# Changing a nanobody against a DUF3349 domain-containing protein

The target is a DUF3349 domain-containing protein from a Gammaproteobacteria bacterium.

Target sequence: MSNTQNSELERRVDEVLFYIWDPFGFKGEPFARTEYRNYVEEVLNCLQDAKSANELTALLIDIVENRMGLVFSPEKSQTVGKLLFRHKKTIESET

Starting nanobody, numbered sequentially along the chain: DVQLVESGGGLVHPGGSLRLSCAASGRTSSIQALGWFRQAPGKDREFVAAIVWRNGNTYYADSVQGRFTISRDNDKNSVYLQMNSLKPEDTAVYYCAALVLTDDSGGGLEWVYWGRGTQVTVSS

A model of the two together, with the target as the first chain:
Amino acid sequence: MSNTQNSELERRVDEVLFYIWDPFGFKGEPFARTEYRNYVEEVLNCLQDAKSANELTALLIDIVENRMGLVFSPEKSQTVGKLLFRHKKTIESET
Amino acid sequence: DVQLVESGGGLVHPGGSLRLSCAASGRTSSIQALGWFRQAPGKDREFVAAIVWRNGNTYYADSVQGRFTISRDNDKNSVYLQMNSLKPEDTAVYYCAALVLTDDSGGGLEWVYWGRGTQVTVSS
């Protein structure tokens, strides 16, 4: 994946984590736009090596339940994981 | 179903300290986190700090990191915000809020319950 493709994937990860995943419910709070920035790099690194959406789903569940300590829908984590993986595949298909 | 009551606001000189309290009552078993938000006149409400109920992890807005400390009383449904090194830009109404799991967000979390707020004024 090129540097330009990586930058675009990072931008999409940042948007998905804030607007769609959003375990702290911050999307209605525009001042909080960067509160997930520490996770963007970790998710991006996982995506670059991922063979399926399952790896993203497992990472997202681990972050919310084990690191944040929040109870969060496994179905929502799966939906977000699939979305992130689709973005990777879409960008990889752009030549 | 959750009621939040803030206290401890007041007037303080720059560099001073205040301690805010928030007492939660009602159906508190649904609470995943308690937090503080603030709103200055003419500005958007902003996140200040949160503490996650299950593990005690704390989160802070960049503007207050190192100056404010959120804590909780394990025997009570109460949280505290210790505010040190206060600045005029910290002047705002401070709201306690509760993060809960809702069906409306597809099984996600939302800040649903809010206190009425307590005024903090930092002025010479």

All structures and binding effects here are predicted by computer, not measured.

## Step 1: E to T at position 110

Q: What does removing this CDR3 charge do?

A: The change is computed to be neutral. Neither side chain holds a steady contact with the target, which probably explains the indifference. The starting design remains the running best.

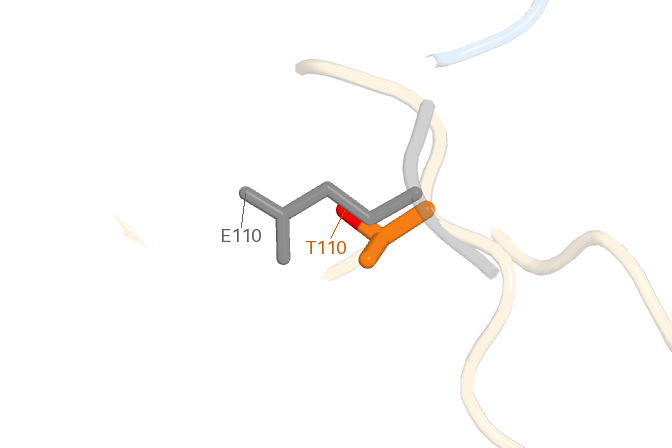
E to T at position 110, old side chain gray and new orange, with no target residue (blue in close-ups) near enough to draw. Throughout, dashed lines are the polar contacts of just the one model drawn; only those that persist from model to model count as bonds in the text.

## Step 2: Q to I at position 32, R to S at position 54

Q: How do a nonpolar residue in CDR1 and a shorter one in CDR2 fare?

A: The pair is computed to be strongly unfavorable and is dropped. Binder Q32 originally hydrogen-bonds to the target backbone at V71, and binder R54 at E65 and G69. The variant has no reliable binding arrangement, possibly because isoleucine's side chain cannot hydrogen-bond and serine lacks arginine's reach.

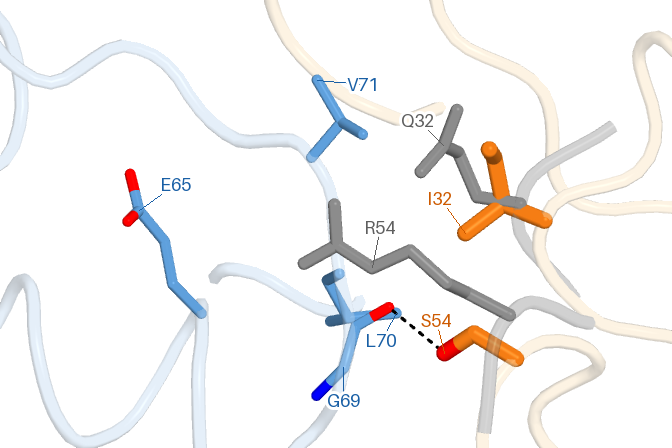
Q to I at position 32 and R to S at position 54, with target E65, G69 and V71.

## Step 3: G to L at position 108

Q: What happens when this CDR3 glycine gains a hydrophobic side chain?

A: Leucine is computed to be favorable and enters the running best. Glycine only grazes target F72 and K76, whereas leucine rests against both, plausibly covering the aromatic ring and the lysine's hydrocarbon stem. Elsewhere, binder E110 gains a salt bridge to target K27, while binder R45 loses its bridge to target E29.

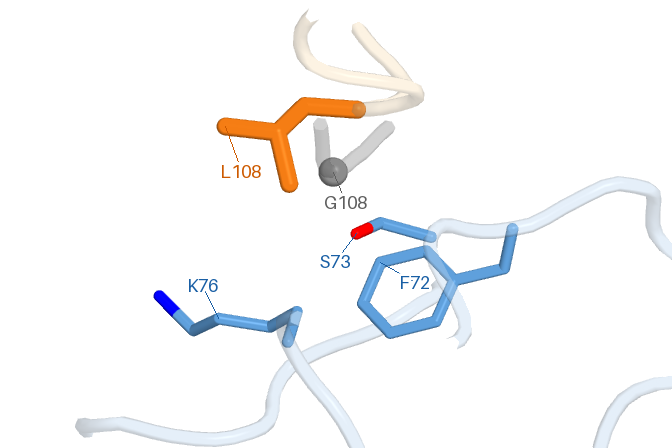
G to L at position 108, with target F72, S73 and K76.

## Step 4: R to K at position 54, W to M at position 111

Q: What follows from swaps that keep CDR2's charge and CDR3's nonpolar character?

A: Together they are computed to be strongly unfavorable, and neither is kept. Binder R54 and W111 both hydrogen-bond to the target backbone, the tryptophan at F24. The variant cannot be placed reliably. Lysine's different bonding geometry or methionine's lack of a side-chain donor could be responsible.

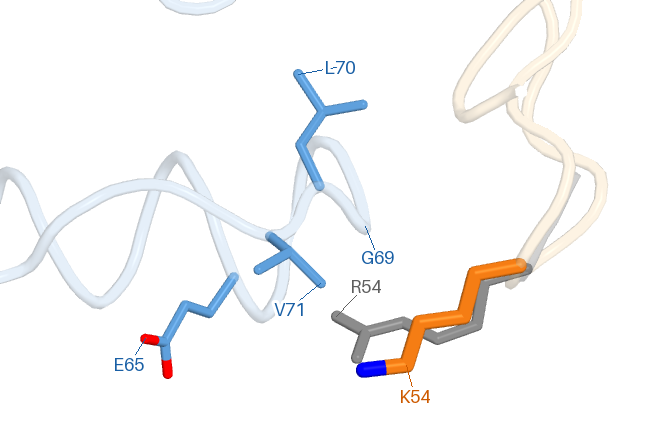
R to K at position 54, with target E65 and G69.

## Step 5: N to L at position 55

Q: How does leucine compare with this CDR2 asparagine?

A: The swap is computed to be neutral, so the running best stands. A hydrogen bond to the backbone of target R67 gives way to packing against target G69, and binder N57 gains a bond to the target backbone at M68. These may offset one another.

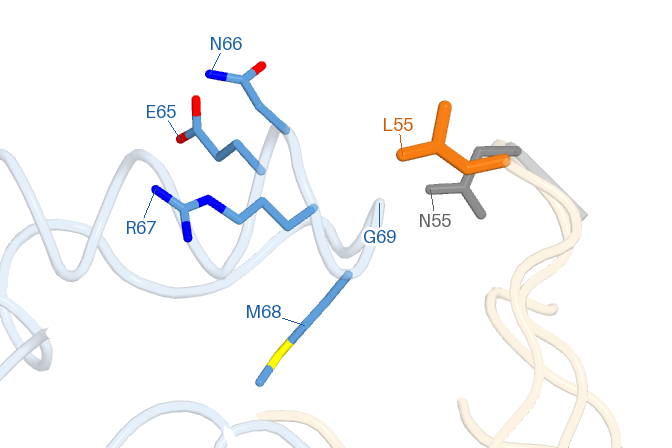
N to L at position 55, with target R67, M68 and G69.

## Step 6: L to Q at position 99, E to H at position 110

Q: What do an amide and a histidine bring to CDR3?

A: This combination is computed to be strongly unfavorable and is discarded. Binder Q99 trades leucine's packing against target F24 for a bond to its backbone. Binder H110 gives up the salt bridge to target K27 and bonds to the target backbone at P23 and G25. Meanwhile, binder L109 leaves target L70 and F72. The new bonds apparently cannot repay these losses.

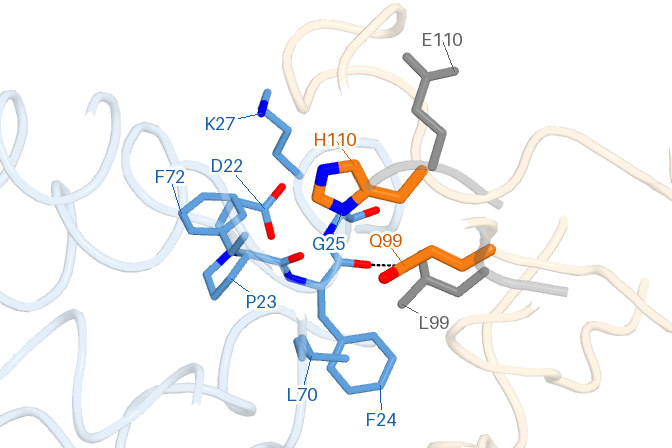
L to Q at position 99 and E to H at position 110, with target P23, F24, G25 and K27.

## Step 7: L to Y at position 109

Q: What does a larger, aromatic side chain do here in CDR3?

A: Tyrosine is computed to be unfavorable, and leucine stays. The ring keeps leucine's contacts with target L70 and F72 and adds target P23 and V71. However, binder Q32 stops packing against target V71, and binder L108 against target F72, suggesting that the bulk displaces neighbors.

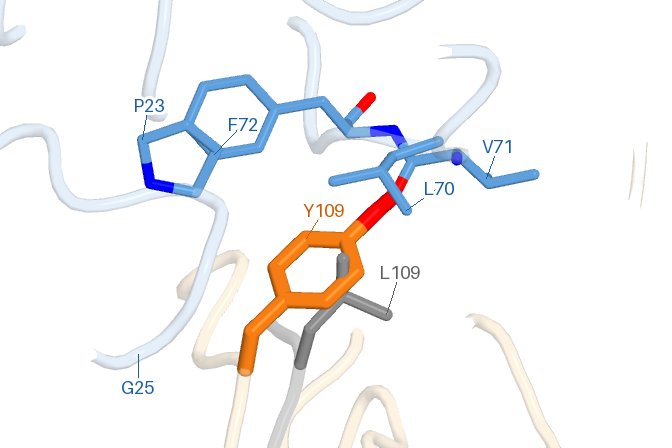
L to Y at position 109, with target P23, L70, V71 and F72.

## Step 8: L to Q at position 99, G to L at position 106

Q: What if CDR3 loses one leucine and gains another?

A: The exchange is computed to be strongly unfavorable and is set aside. Beforehand, binder L99 lies against target F24, and the backbone of binder G106 bonds to target S73. Afterward, no dependable complex emerges. Both designs containing Q99 fare badly, though neither isolates it.

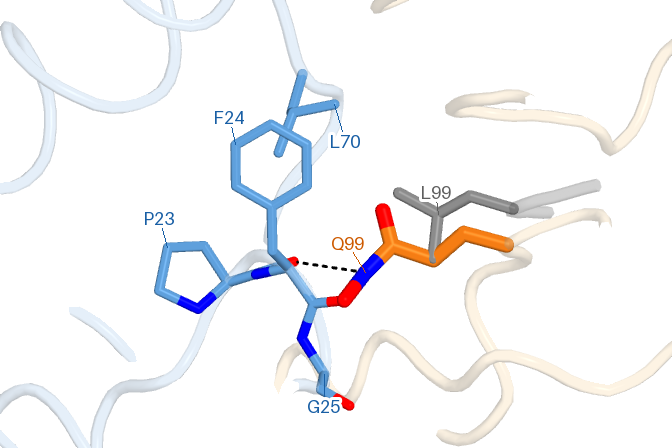
L to Q at position 99, with target F24 and L70.

## Step 9: L to E at position 109, E to R at position 110

Q: How does CDR3 respond to adjacent opposite charges?

A: They are computed to be unfavorable and are not retained. The binder shifts, and its E109 keeps none of leucine's packing against target L70 and F72. Binder R110 leaves target K27 to bond with the target backbone at P23 and V71. A carboxylate probably suits the nonpolar patch poorly, but either change may contribute.

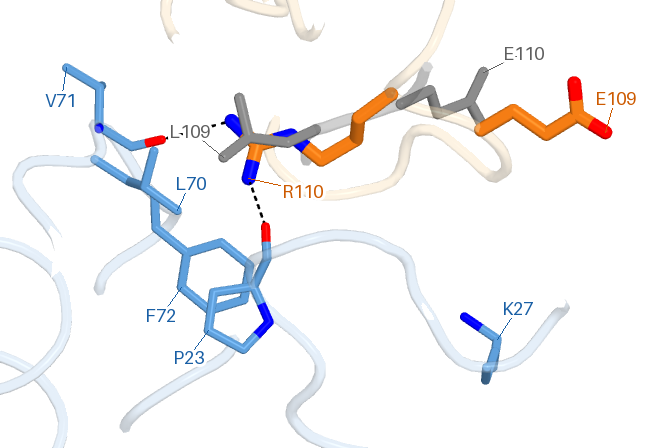
L to E at position 109 and E to R at position 110, with target P23, K27, L70 and F72.

## Step 10: L to K at position 101, W to Y at position 111

Q: What comes of a lysine and a smaller aromatic ring in CDR3?

A: The result is computed to be strongly unfavorable, leaving the running best unchanged. Binder position 101 only brushes target V71 either way. Binder Y111 makes just glancing contact and loses tryptophan's bond to the target backbone at F24, making it the likelier, though unproven, cause.

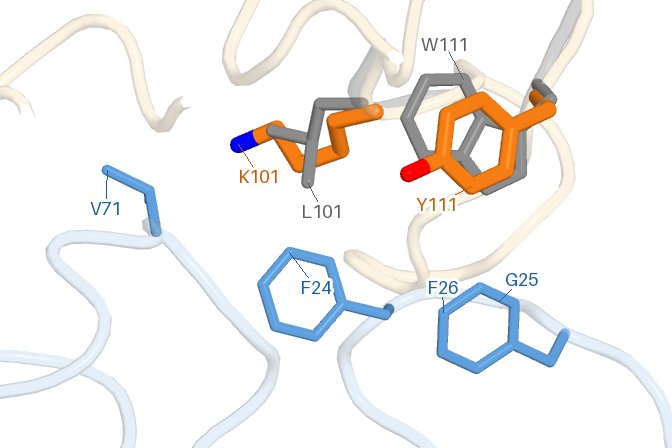
L to K at position 101 and W to Y at position 111, with target F24, F26 and V71.

## Step 11: Q to W at position 32, V to N at position 52

Q: What about more bulk in CDR1 and more polarity in CDR2?

A: These changes are computed to be strongly unfavorable and are dropped. Binder V52 normally nestles against target F24, G69 and L70, while binder Q32 bonds to target V71. The variant's placement is uncertain, but an amide in that nonpolar setting or an oversized ring could each disrupt the fit.

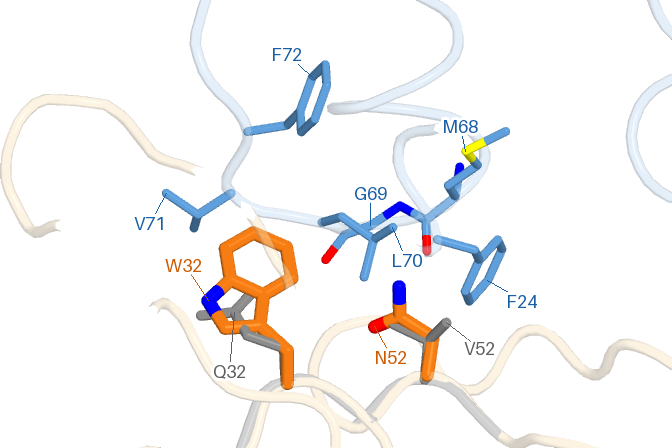
Q to W at position 32 and V to N at position 52, overlaid on the earlier pose, with target F24, L70 and V71.

## Step 12: N to S at position 55, S to T at position 105

Q: What do modest polar swaps in CDR2 and CDR3 do?

A: The pair is computed to be unfavorable and is not kept. Binder S55 bonds to the target backbone at M68 instead of R67, and binder T105 loses serine's faint contact with target E75. Binder E110 also parts from target K27, while binder R45 regains target E29. These trades do not clearly explain the result.

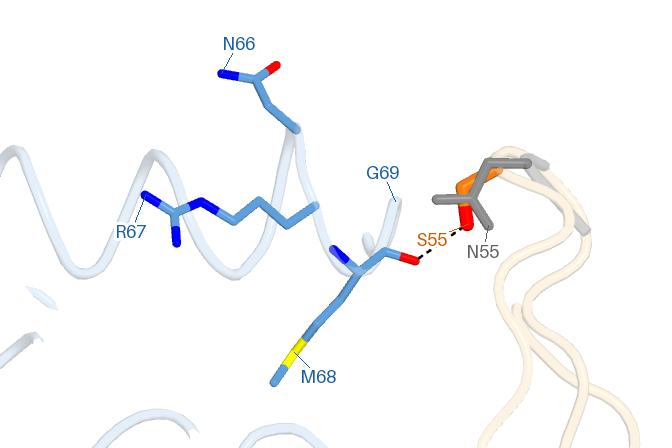
N to S at position 55, with target R67 and M68.

## Step 13: L to I at position 109

Q: How does leucine's isomer fare in CDR3?

A: Isoleucine is computed to be unfavorable, so leucine remains. Binder I109 reaches target F72 but no longer L70, and binder L108 loses its packing against target F72 and K76. With hydrophobicity so similar, shape appears to matter.

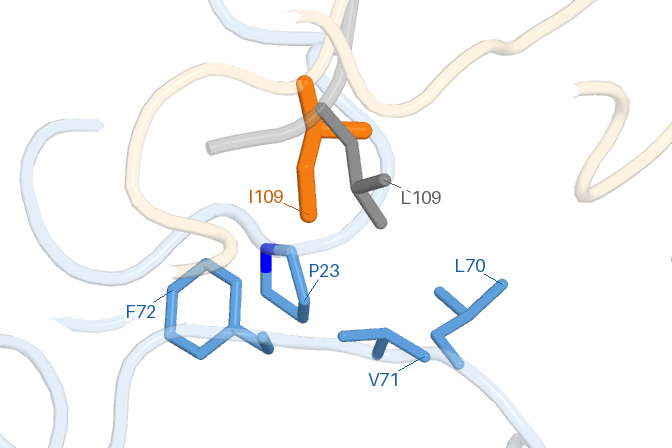
L to I at position 109, with target L70 and F72.

## Step 14: Y to R at position 59, S to R at position 105

Q: What is the effect of arginines in CDR2 and CDR3?

A: Their joint effect is computed to be neutral, and neither is adopted. Binder R59 preserves tyrosine's packing against target F24 and adds a salt bridge to target E35, while binder R105 finds no steady partner. Binder E110 loses its bridge to target K27, so gains and losses may cancel.

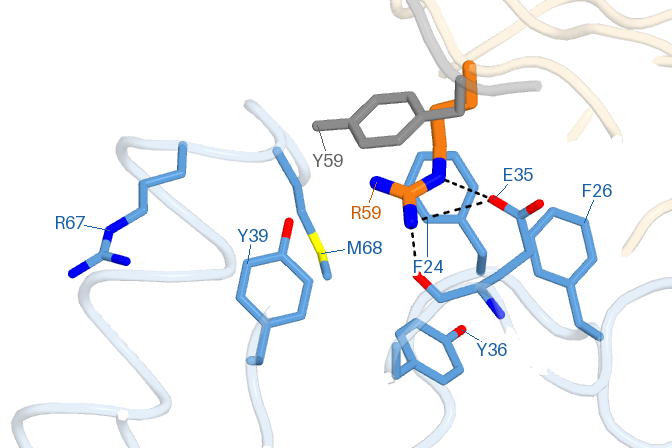
Y to R at position 59, with target F24, F26 and E35.

## Step 15: Y to I at position 59, E to T at position 110

Q: How do smaller, branched residues in CDR2 and CDR3 perform?

A: The combination is computed to be favorable and becomes the running best. Binder I59 packs against target F26 as well as tyrosine's partner, F24. Binder T110 gives up target K27, but binder R45 and D62 recover salt bridges to target E29 and R37. Isoleucine plausibly suits the aromatic patch, though threonine, neutral alone in the starting design, may contribute here.

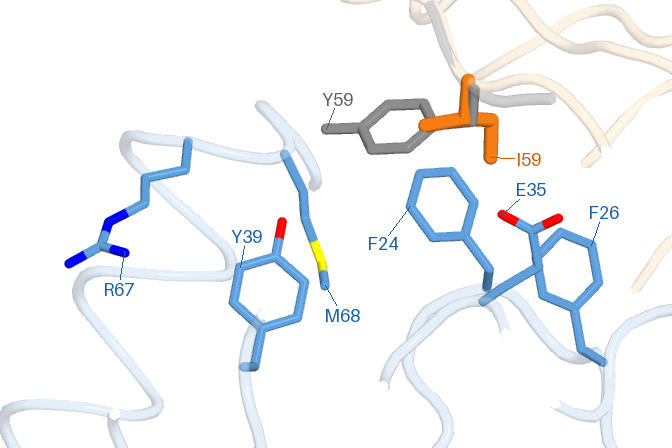
Y to I at position 59, with target F24 and F26.

## Step 16: Q to E at position 32, N to R at position 57

Q: What happens when amides in CDR1 and CDR2 give way to charges?

A: This is computed to be unfavorable, and both amides stay. Binder E32 retains glutamine's contacts with target V71, while binder R57 bonds to target Y39 instead of the target backbone at R67. The binder's framework loses contacts with target E29 and E35, which may explain the decline.

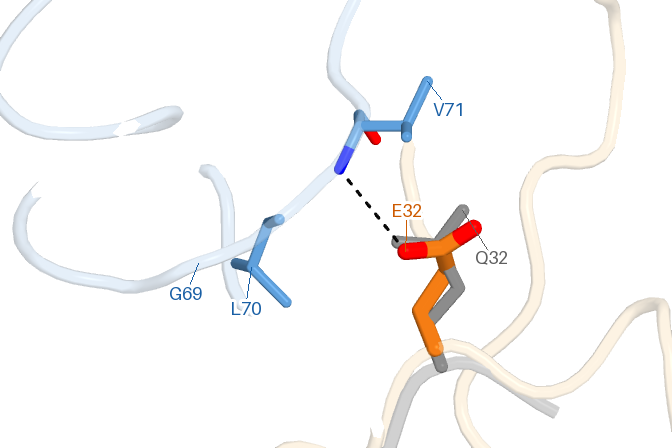
Q to E at position 32, with target G69, L70 and V71.

## Step 17: N to Q at position 55

Q: What does lengthening this CDR2 amide do?

A: Glutamine is computed to be strongly unfavorable and is rejected. Asparagine only skims the target in the running best. Binder Q55 packs against target G69 and bonds to the target backbone at E65, a bond that binder R54 loses. The longer reach may compete with that neighbor, and binder I59 also slips off target F26.

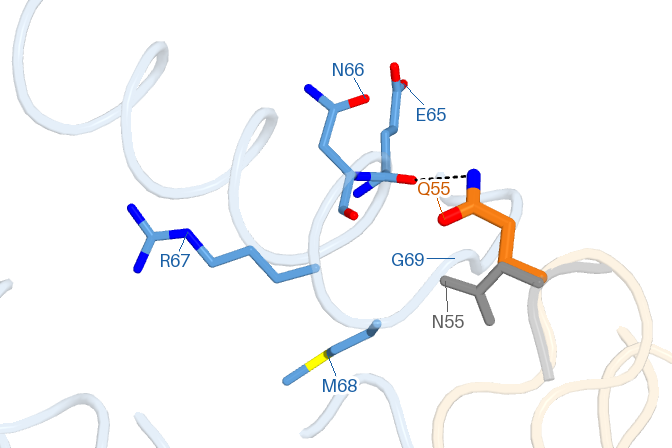
N to Q at position 55, with target E65 and G69.

## Step 18: W to L at position 53, L to P at position 101

Q: How do less bulk in CDR2 and a proline in CDR3 fare?

A: Together they are computed to be favorable, and both join the running best. Binder position 53 has no steady target contact before or after, and binder P101 loses leucine's light touch on target V71. Contacts do not explain the gain, though an effect on loop shape is conceivable.

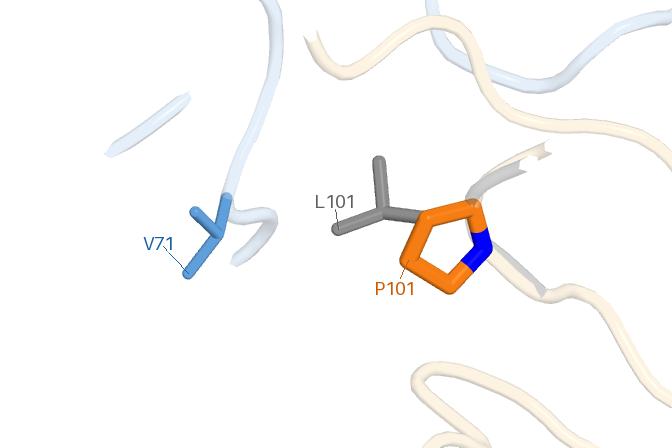
L to P at position 101, with target V71.

## Step 19: W to L at position 111

Q: What results from replacing this CDR3 ring with an aliphatic side chain?

A: The replacement is computed to be strongly unfavorable, and tryptophan stays. Binder W111 bonds to the target backbone at F24 and lies against target F26. With leucine, no trustworthy bound structure is found. The indole's combination of a donor and a broad face seems important, consistent with the methionine and tyrosine variants.

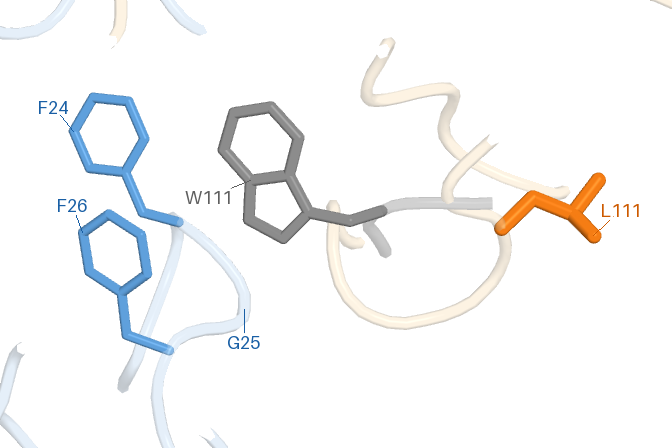
W to L at position 111, overlaid on the earlier pose, with target F24, G25 and F26.

## The final design

The overall best comes from step 18 and is computed to be strongly favorable relative to the start. It carries W to L at position 53, Y to I at position 59, L to P at position 101, G to L at position 108 and E to T at position 110.

Final sequence: DVQLVESGGGLVHPGGSLRLSCAASGRTSSIQALGWFRQAPGKDREFVAAIVLRNGNTIYADSVQGRFTISRDNDKNSVYLQMNSLKPEDTAVYYCAALVPTDDSGGLLTWVYWGRGTQVTVSS

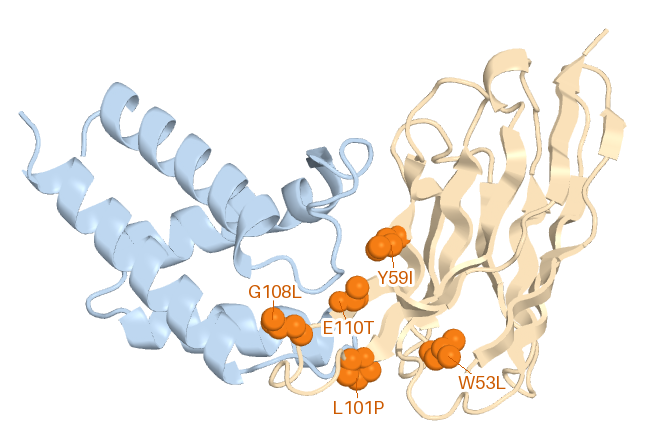
The final complex, target pale blue and binder pale orange, with side chains that differ from the start as orange spheres.

## What this target wants from a binder

The predictions favor well-fitted aliphatic side chains on the target's nonpolar patches. Binder V52, I59 and L99 gather around target F24, with the isoleucine also reaching F26. Binder L108 covers target F72 and K76, and binder L109 covers target L70 and F72.

They also favor keeping donors that reach the target backbone, most clearly binder W111 and, judging from paired changes only, binder Q32 and R54. Charged framework residues R45 and D62 complete the modelled interface at target E29 and R37.

The predictions argue against replacing binder W111, reshaping or enlarging L109, or lengthening N55 to glutamine, and more tentatively against polar residues at binder positions 52 and 99. An extra hydrogen bond is not expected to improve binding when it costs the packing around it.